# Minibinder variants against a Mesorhizobium DUF465 domain-containing protein

Target, a DUF465 domain-containing protein from Mesorhizobium: MATMLENHIAWMKKEVASLADRIRIIEDEEARFYSRHDGEPEVDMTQTFLAENKLKKAELENLLKQYGIG

Starting minibinder: NNKGKTEIGRFDYTFGDEGKPVLILTIIVLIDEEGNIHVQFKASLLDKKKAKSVLPAFPYIIERFLKKQGLEEFAKQGEEELEKVDKYASQ

The predicted pose of the binder on its target:
């Protein structure tokens, strides 16, 4: 049976992998994300999403390092 | 089924190369006659194979949208739509 800490670490590792996939899709596959609200002009959200995902990934990696995993 | 509900917002999130959409996530916010909010999540897979590779971004996009709009109570409905889309993309 896994402890609460072990479950939290597992979640963080999974989330880091998911974040890495999203960053790779943008940087390596040159994918773009657009958002449009109703009839307003479409906005390219790619760099906003990239920055948010990189920041979150770095935060989780730092937490994992603090637990000696990283 | 939107009978008795009024659309008050429509948000499209399009993934793909410039000018070549692969997947479009549409989030529709409605209000009923009693003032209750409803949210619908719809996905269009325009390139099923390429759409599979980008599905990991959908939990992030939905969570980001719901948090910014104060609609976190609709997270389960978003998860259900992601499961359908993931299943369809895997066929």
């Amino acid at each position: 049976m896994a402890t609460m800490l072990e479950n939290h670490i597992a979640w963080m590792k999974k989330e880091v992998a998911s974040l890495a996939d999203r960053i790779r899709i943008i940087e390596d596959e040159e994918a773009r994300f657009y958002s449009r609200h109703d009839g307003e002009p479409e906005v390219d959200m790619t760099q906003t999403f990239l920055a948010e995902n990189k920041l979150k990934k770095a935060e989780l990696e730092n937490l994992l390092k603090q637990y000696g995993i990283g | 089924n939107n009978k008795g509900k009024t659309e008050i917002g429509r948000f499209d999130y399009t993934f793909g190369d410039e000018g070549k959409p692969v997947l479009i996530l549409t989030i529709i916010v409605l209000i009923d006659e009693e003032g209750n909010i409803h949210v619908q999540f719809k996905a269009s897979l325009l390139d099923k194979k390429k759409a599979k590779s980008v599905l990991p971004a959908f939990p992030y996009i939905i969570e980001r949208f719901l948090k910014k709009q104060g609609l976190e109570e609709f997270a389960k409905q978003g998860e259900e739509e992601l499961e359908k889309v993931d299943k369809y993309a895997s066929q």

All structures and effects on binding described here are computed predictions, not laboratory measurements.

## Round 1: E18I

The starting design serves as the template, the best design so far. E18I puts isoleucine in place of binder Glu18, a loop residue that grazes target Tyr34. The mutation is predicted to diminish binding and is dropped. The variant cannot be placed reliably on the target, and so slight an original contact does not explain why.

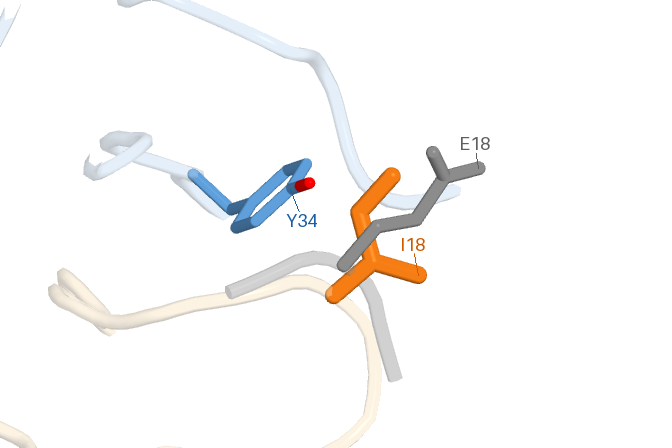
E18I beside target Tyr34, with the old side chain in gray, the new one in orange and the target in blue. In every panel, a dashed line is a polar contact in that particular model; the text goes by what most predictions agree on, which may be fewer bonds.

## Round 2: D12R and F15W

Both mutations lie in the binder's first strand. Asp12 forms a backbone hydrogen bond and a salt bridge with target Arg36, while Phe15 rests against target Ile25, Ala31 and Phe33. The variant is predicted to bind worse, so the template stays. Its contacts are uncertain. Arginine may repel Arg36 and tryptophan may be too bulky, but the effects cannot be separated.

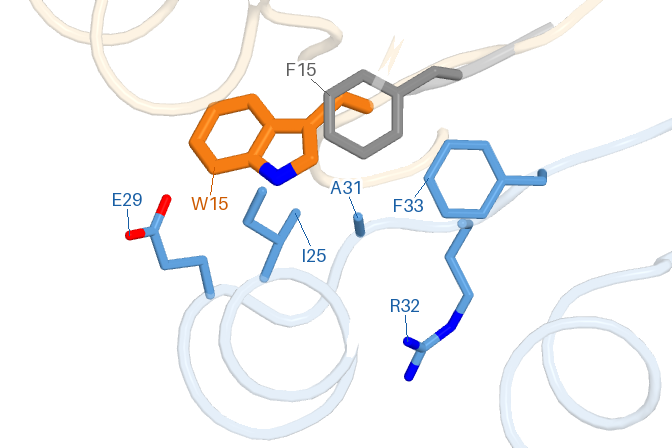
F15W with target Ile25, Glu29, Ala31, Arg32 and Phe33.

## Round 3: F11G and Y60K

Binder Phe11, in the first strand, lies against target His37. Tyr60, in the binder's first helix, contacts target Arg22, Phe49 and Asn53 and hydrogen-bonds to Glu52. Together the mutations are predicted to diminish binding, and neither is kept. No dependable complex emerges, plausibly because two aromatic contact surfaces disappear at once.

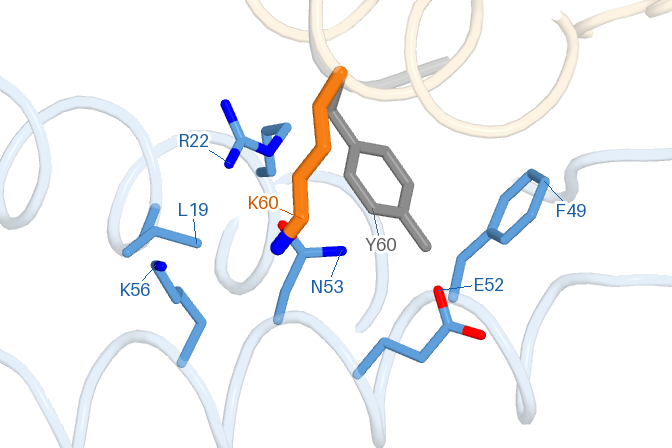
Y60K, laid onto the template's pose, near target Arg22, Phe49, Glu52 and Asn53.

## Round 4: Y60F

Y60F preserves the binder ring that meets target Arg22, Phe49 and Asn53 but removes its hydroxyl. This variant is predicted to bind worse and is set aside. Although its placement is unclear, losing the hydrogen bond to target Glu52 is a likely cause.

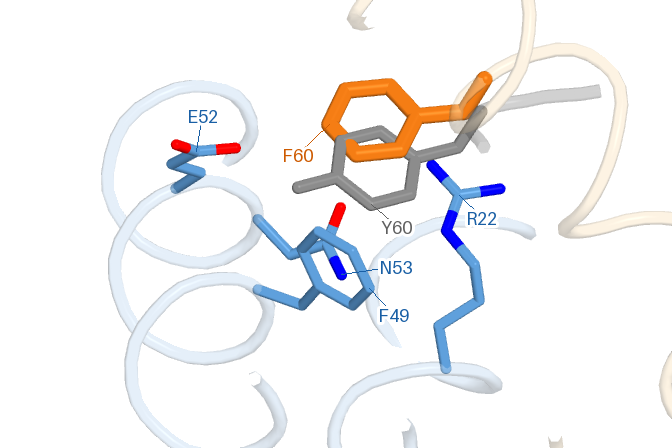
Y60F among target Arg22, Phe49, Glu52 and Asn53.

## Round 5: Y13F

Binder Tyr13 reaches from the first strand to target Ser35 and Phe49. Changing it to phenylalanine is predicted to diminish binding, leaving the template unchanged. The new interface is uncertain, and Tyr13 shows no hydrogen bond to the target that would explain the hydroxyl's value.

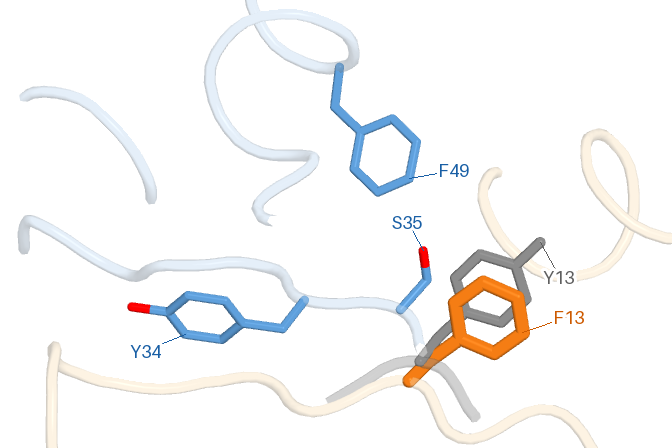
Y13F with target Tyr34, Ser35 and Phe49.

## Round 6: R64E

Arg64, in the binder's first helix, lies along target Phe49 and forms a salt bridge with Glu52. With glutamate there, the design is predicted to bind far worse, so arginine stays. No reliable arrangement is found, but the charge reversal probably turns attraction to Glu52 into repulsion.

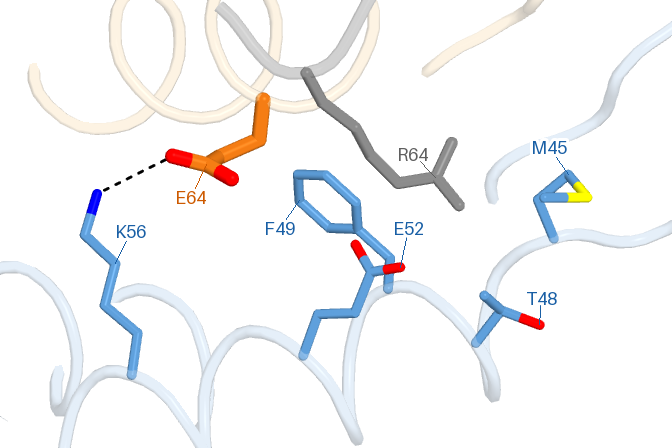
R64E near target Met45, Thr48, Phe49, Glu52 and Lys56.

## Round 7: V54L

Binder Val54, also in the first helix, only brushes target Ile25. Leucine is predicted to diminish binding and is not adopted. The variant's position on the target is unresolved, and valine's marginal contact offers no clear explanation.

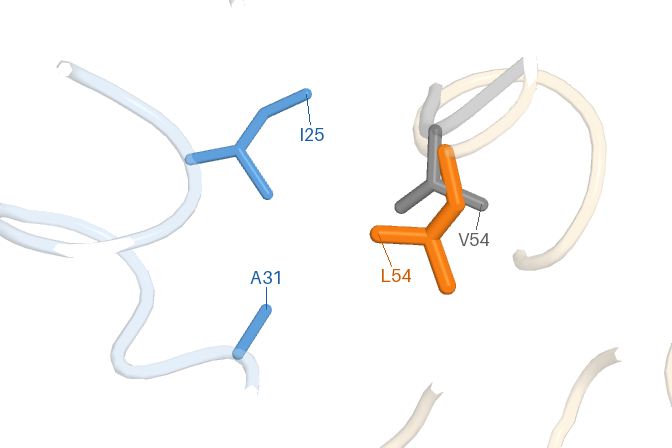
V54L beside target Ile25 and Ala31.

## Round 8: E18A and Y60F

E18A shortens the binder loop residue that grazes target Tyr34, while Y60F again removes the hydroxyl facing target Glu52. The double mutant is predicted to bind worse, and the template stands. Its contacts cannot be assigned with confidence. Y60F is unfavorable alone, so this says little about E18A.

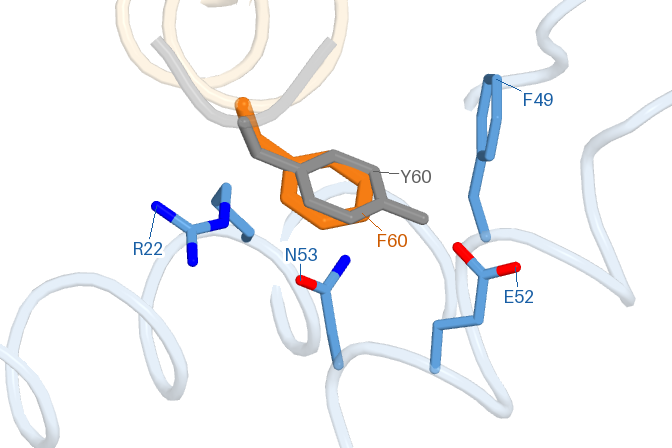
Y60F in the double mutant, with target Arg22, Phe49, Glu52 and Asn53.

## Round 9: R64Q

Neutral, polar glutamine replaces the binder arginine that contacts target Phe49 and Glu52. R64Q is predicted to diminish binding sharply and is discarded. The complex is poorly defined. Since glutamine brings no negative charge, repulsion is unlikely to be the whole explanation for R64E.

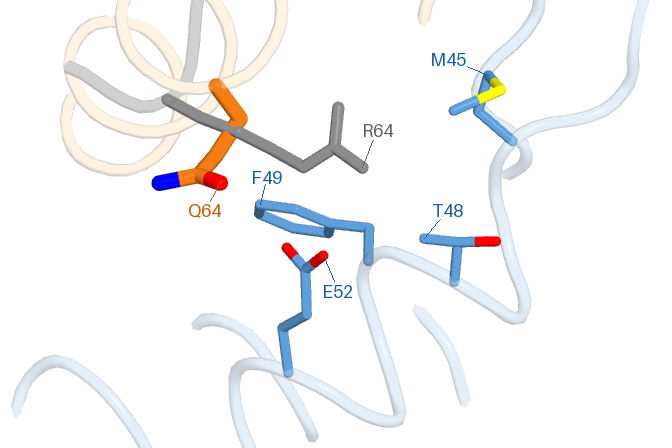
R64Q with target Met45, Thr48, Phe49 and Glu52.

## Round 10: R64V

The same binder arginine, beside target Phe49 and Glu52, becomes a short, hydrophobic valine. The variant is predicted to bind far worse, and the template keeps Arg64. Again there is no trustworthy placement. All three replacements lack arginine's positive charge and reach, suggesting that the salt bridge, perhaps with the Phe49 contact, matters greatly.

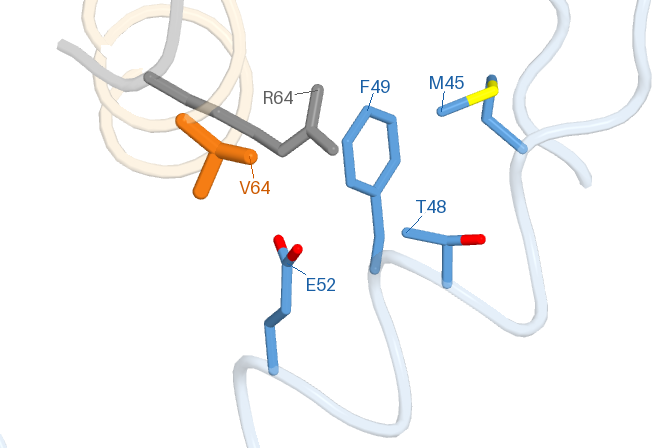
R64V with target Met45, Thr48, Phe49 and Glu52.

## Round 11: S53Y and P56E

In the binder's first helix, Ser53 lightly touches target Ile25 and Glu29, and the backbone of Pro56 hydrogen-bonds to target Arg22. The pair of mutations is predicted to diminish binding greatly and is dropped. The new contacts are uncertain. Tyrosine could crowd the interface, or replacing proline could alter the local backbone, but neither mutation is tested alone.

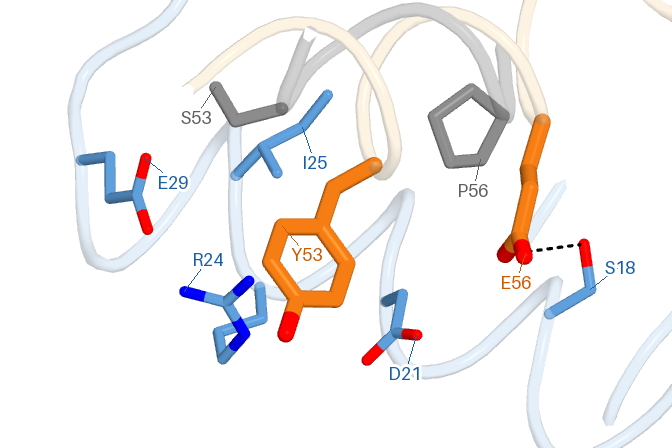
S53Y and P56E near target Ser18, Asp21, Arg24, Ile25 and Glu29.

## Round 12: F11W

Binder Phe11, the strand residue lying against target His37, becomes tryptophan. The mutation is predicted to boost binding, and this variant becomes the template. Trp11 retains the His37 contact, and binder Phe58 now meets target Phe33. The larger ring may cover His37 more fully, with a small shift in seating possibly explaining the helix contact.

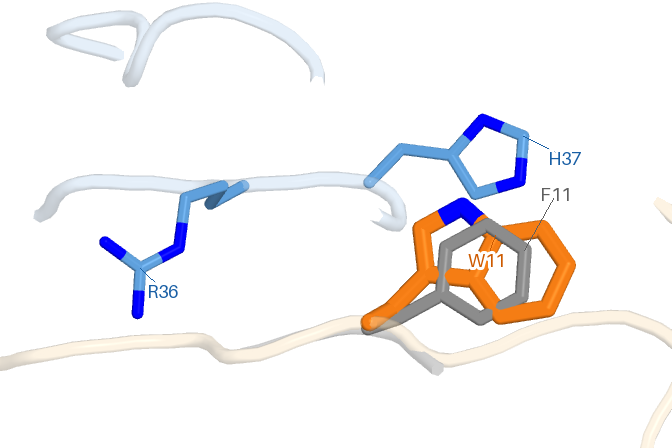
F11W beside target Arg36 and His37.

## Round 13: F15A

In the current template, binder Phe15 contacts target Ala31 and Phe33. With alanine at this strand position, the design is predicted to bind far better, and F15A is carried forward. Ala15 still touches Phe33 but no longer Ala31. The bulky ring may have kept the partners from settling together, which would also fit the result with tryptophan in round 2, though that variant carries a second mutation.

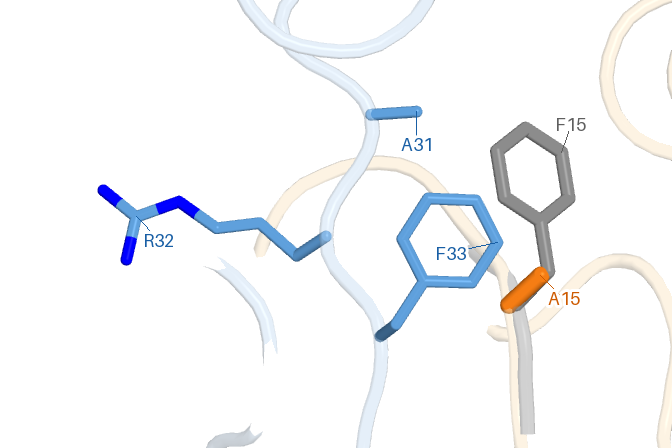
F15A with target Ala31, Arg32 and Phe33.

## Round 14: D17K and A57M

Asp17, at the end of the binder's first strand, just reaches target Glu29, and binder Ala57 in the helix touches target Phe33. The two mutations are predicted to boost binding, and both enter the template. Lys17 forms a salt bridge with Glu29 and contacts target Ala31. Met57 spans target Arg22, Ile26 and Phe33, and binder Val54 also gains contact with Phe33. Complementary charge and fuller hydrophobic packing could each contribute, in unknown shares.

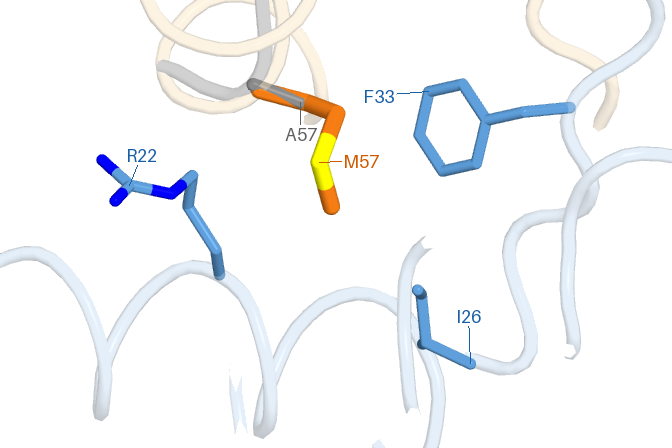
A57M among target Arg22, Ile26 and Phe33.

## Round 15: D12G

Binder Asp12 holds target Arg36 through both a backbone hydrogen bond and a salt bridge. Glycine is predicted to leave binding about the same, so the template keeps aspartate. The backbone bond survives without the salt bridge, suggesting that this charge pair adds little.

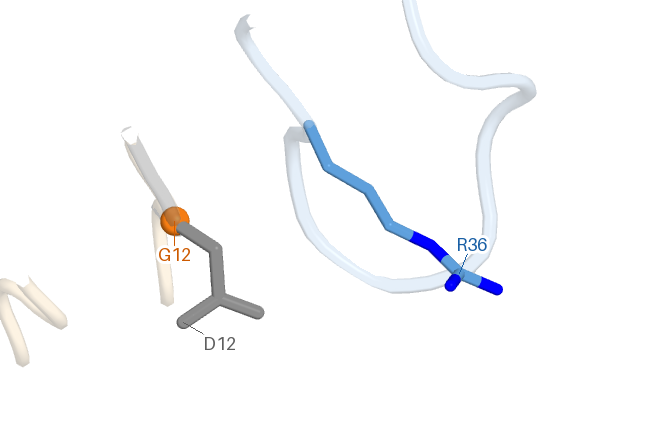
D12G beside target Arg36.

## Round 16: G16K

Gly16, in the binder's first strand, pairs with the backbone of target Arg32. The lysine variant is predicted to bind about as well as the template and is not retained. Lys16 keeps that bond, contacts target Tyr34 and forms a salt bridge with target Glu42. Binder Thr14 meanwhile loses its packing against Tyr34, so gains and losses may cancel.

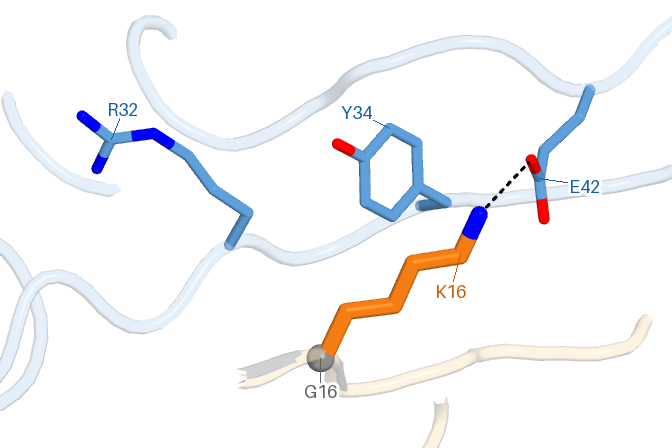
G16K with target Arg32, Tyr34 and Glu42.

## Round 17: G9A and R10F

In the same binder strand, Gly9 skims target His37 and Asp38, while Arg10 makes backbone hydrogen bonds with Asp38. Predicted binding is essentially unchanged by the two mutations, and the template stays. Ala9 remains peripheral and Phe10 preserves the bonds, so position 10 probably acts mainly through its backbone.

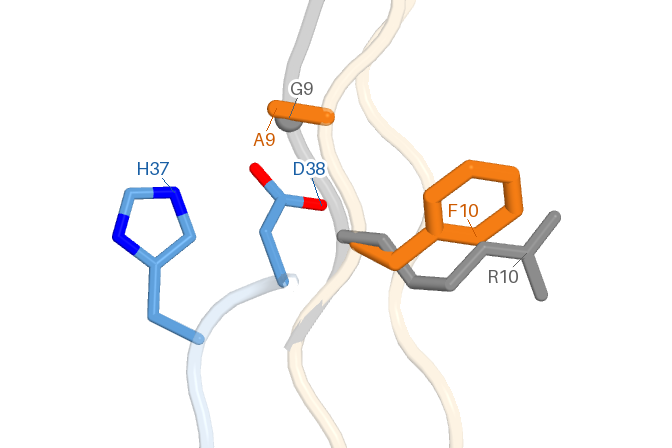
G9A and R10F beside target His37 and Asp38.

## The design with F11W, F15A, D17K and A57M

The best design overall is the template from round 14. It is predicted to bind far better than the start, with a confidently modelled interface.

Final sequence: NNKGKTEIGRWDYTAGKEGKPVLILTIIVLIDEEGNIHVQFKASLLDKKKAKSVLPMFPYIIERFLKKQGLEEFAKQGEEELEKVDKYASQ

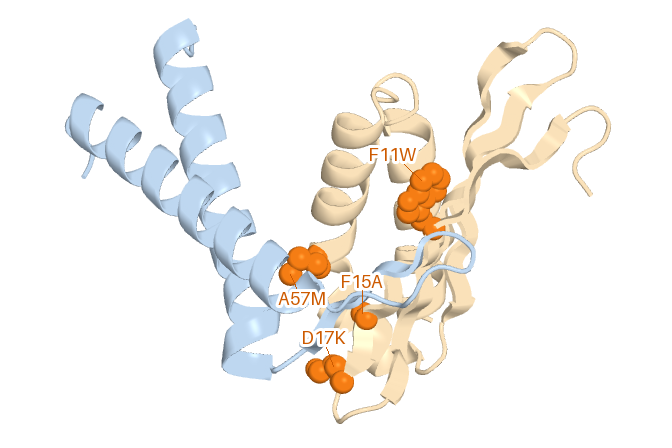
The final complex, with the target in pale blue, the binder in pale orange and the side chains from F11W, F15A, D17K and A57M as orange spheres.

## What this target wants from a binder

The predictions favor a binder strand that pairs with the target backbone, joining binder positions 10, 12, 14 and 16 to target Asp38, Arg36, Tyr34 and Arg32, respectively. Positions 10, 12 and 16 tolerate the replacements tried. The alternating positions appear more selective, favoring tryptophan at 11 against target His37, tyrosine at 13 against Ser35 and Phe49, and a small alanine at 15 against Phe33.

On the binder helix, the predictions favor hydrophobic Val54, Met57, Phe58 and Ile61 around target Phe33. Met57 is supported only jointly with the strand's Lys17, which pairs with target Glu29. Binder Tyr60 and Arg64 both lie against target Phe49 while offering Glu52 a hydroxyl and a positive charge.

The changes to avoid, as modelled, are replacing binder Arg64, combining S53Y with P56E, placing a bulky ring at 15 and removing the hydroxyl of Tyr13 or Tyr60. E18I and V54L are also predicted to diminish binding in the starting design, so a marginal contact does not guarantee that a position is free to change.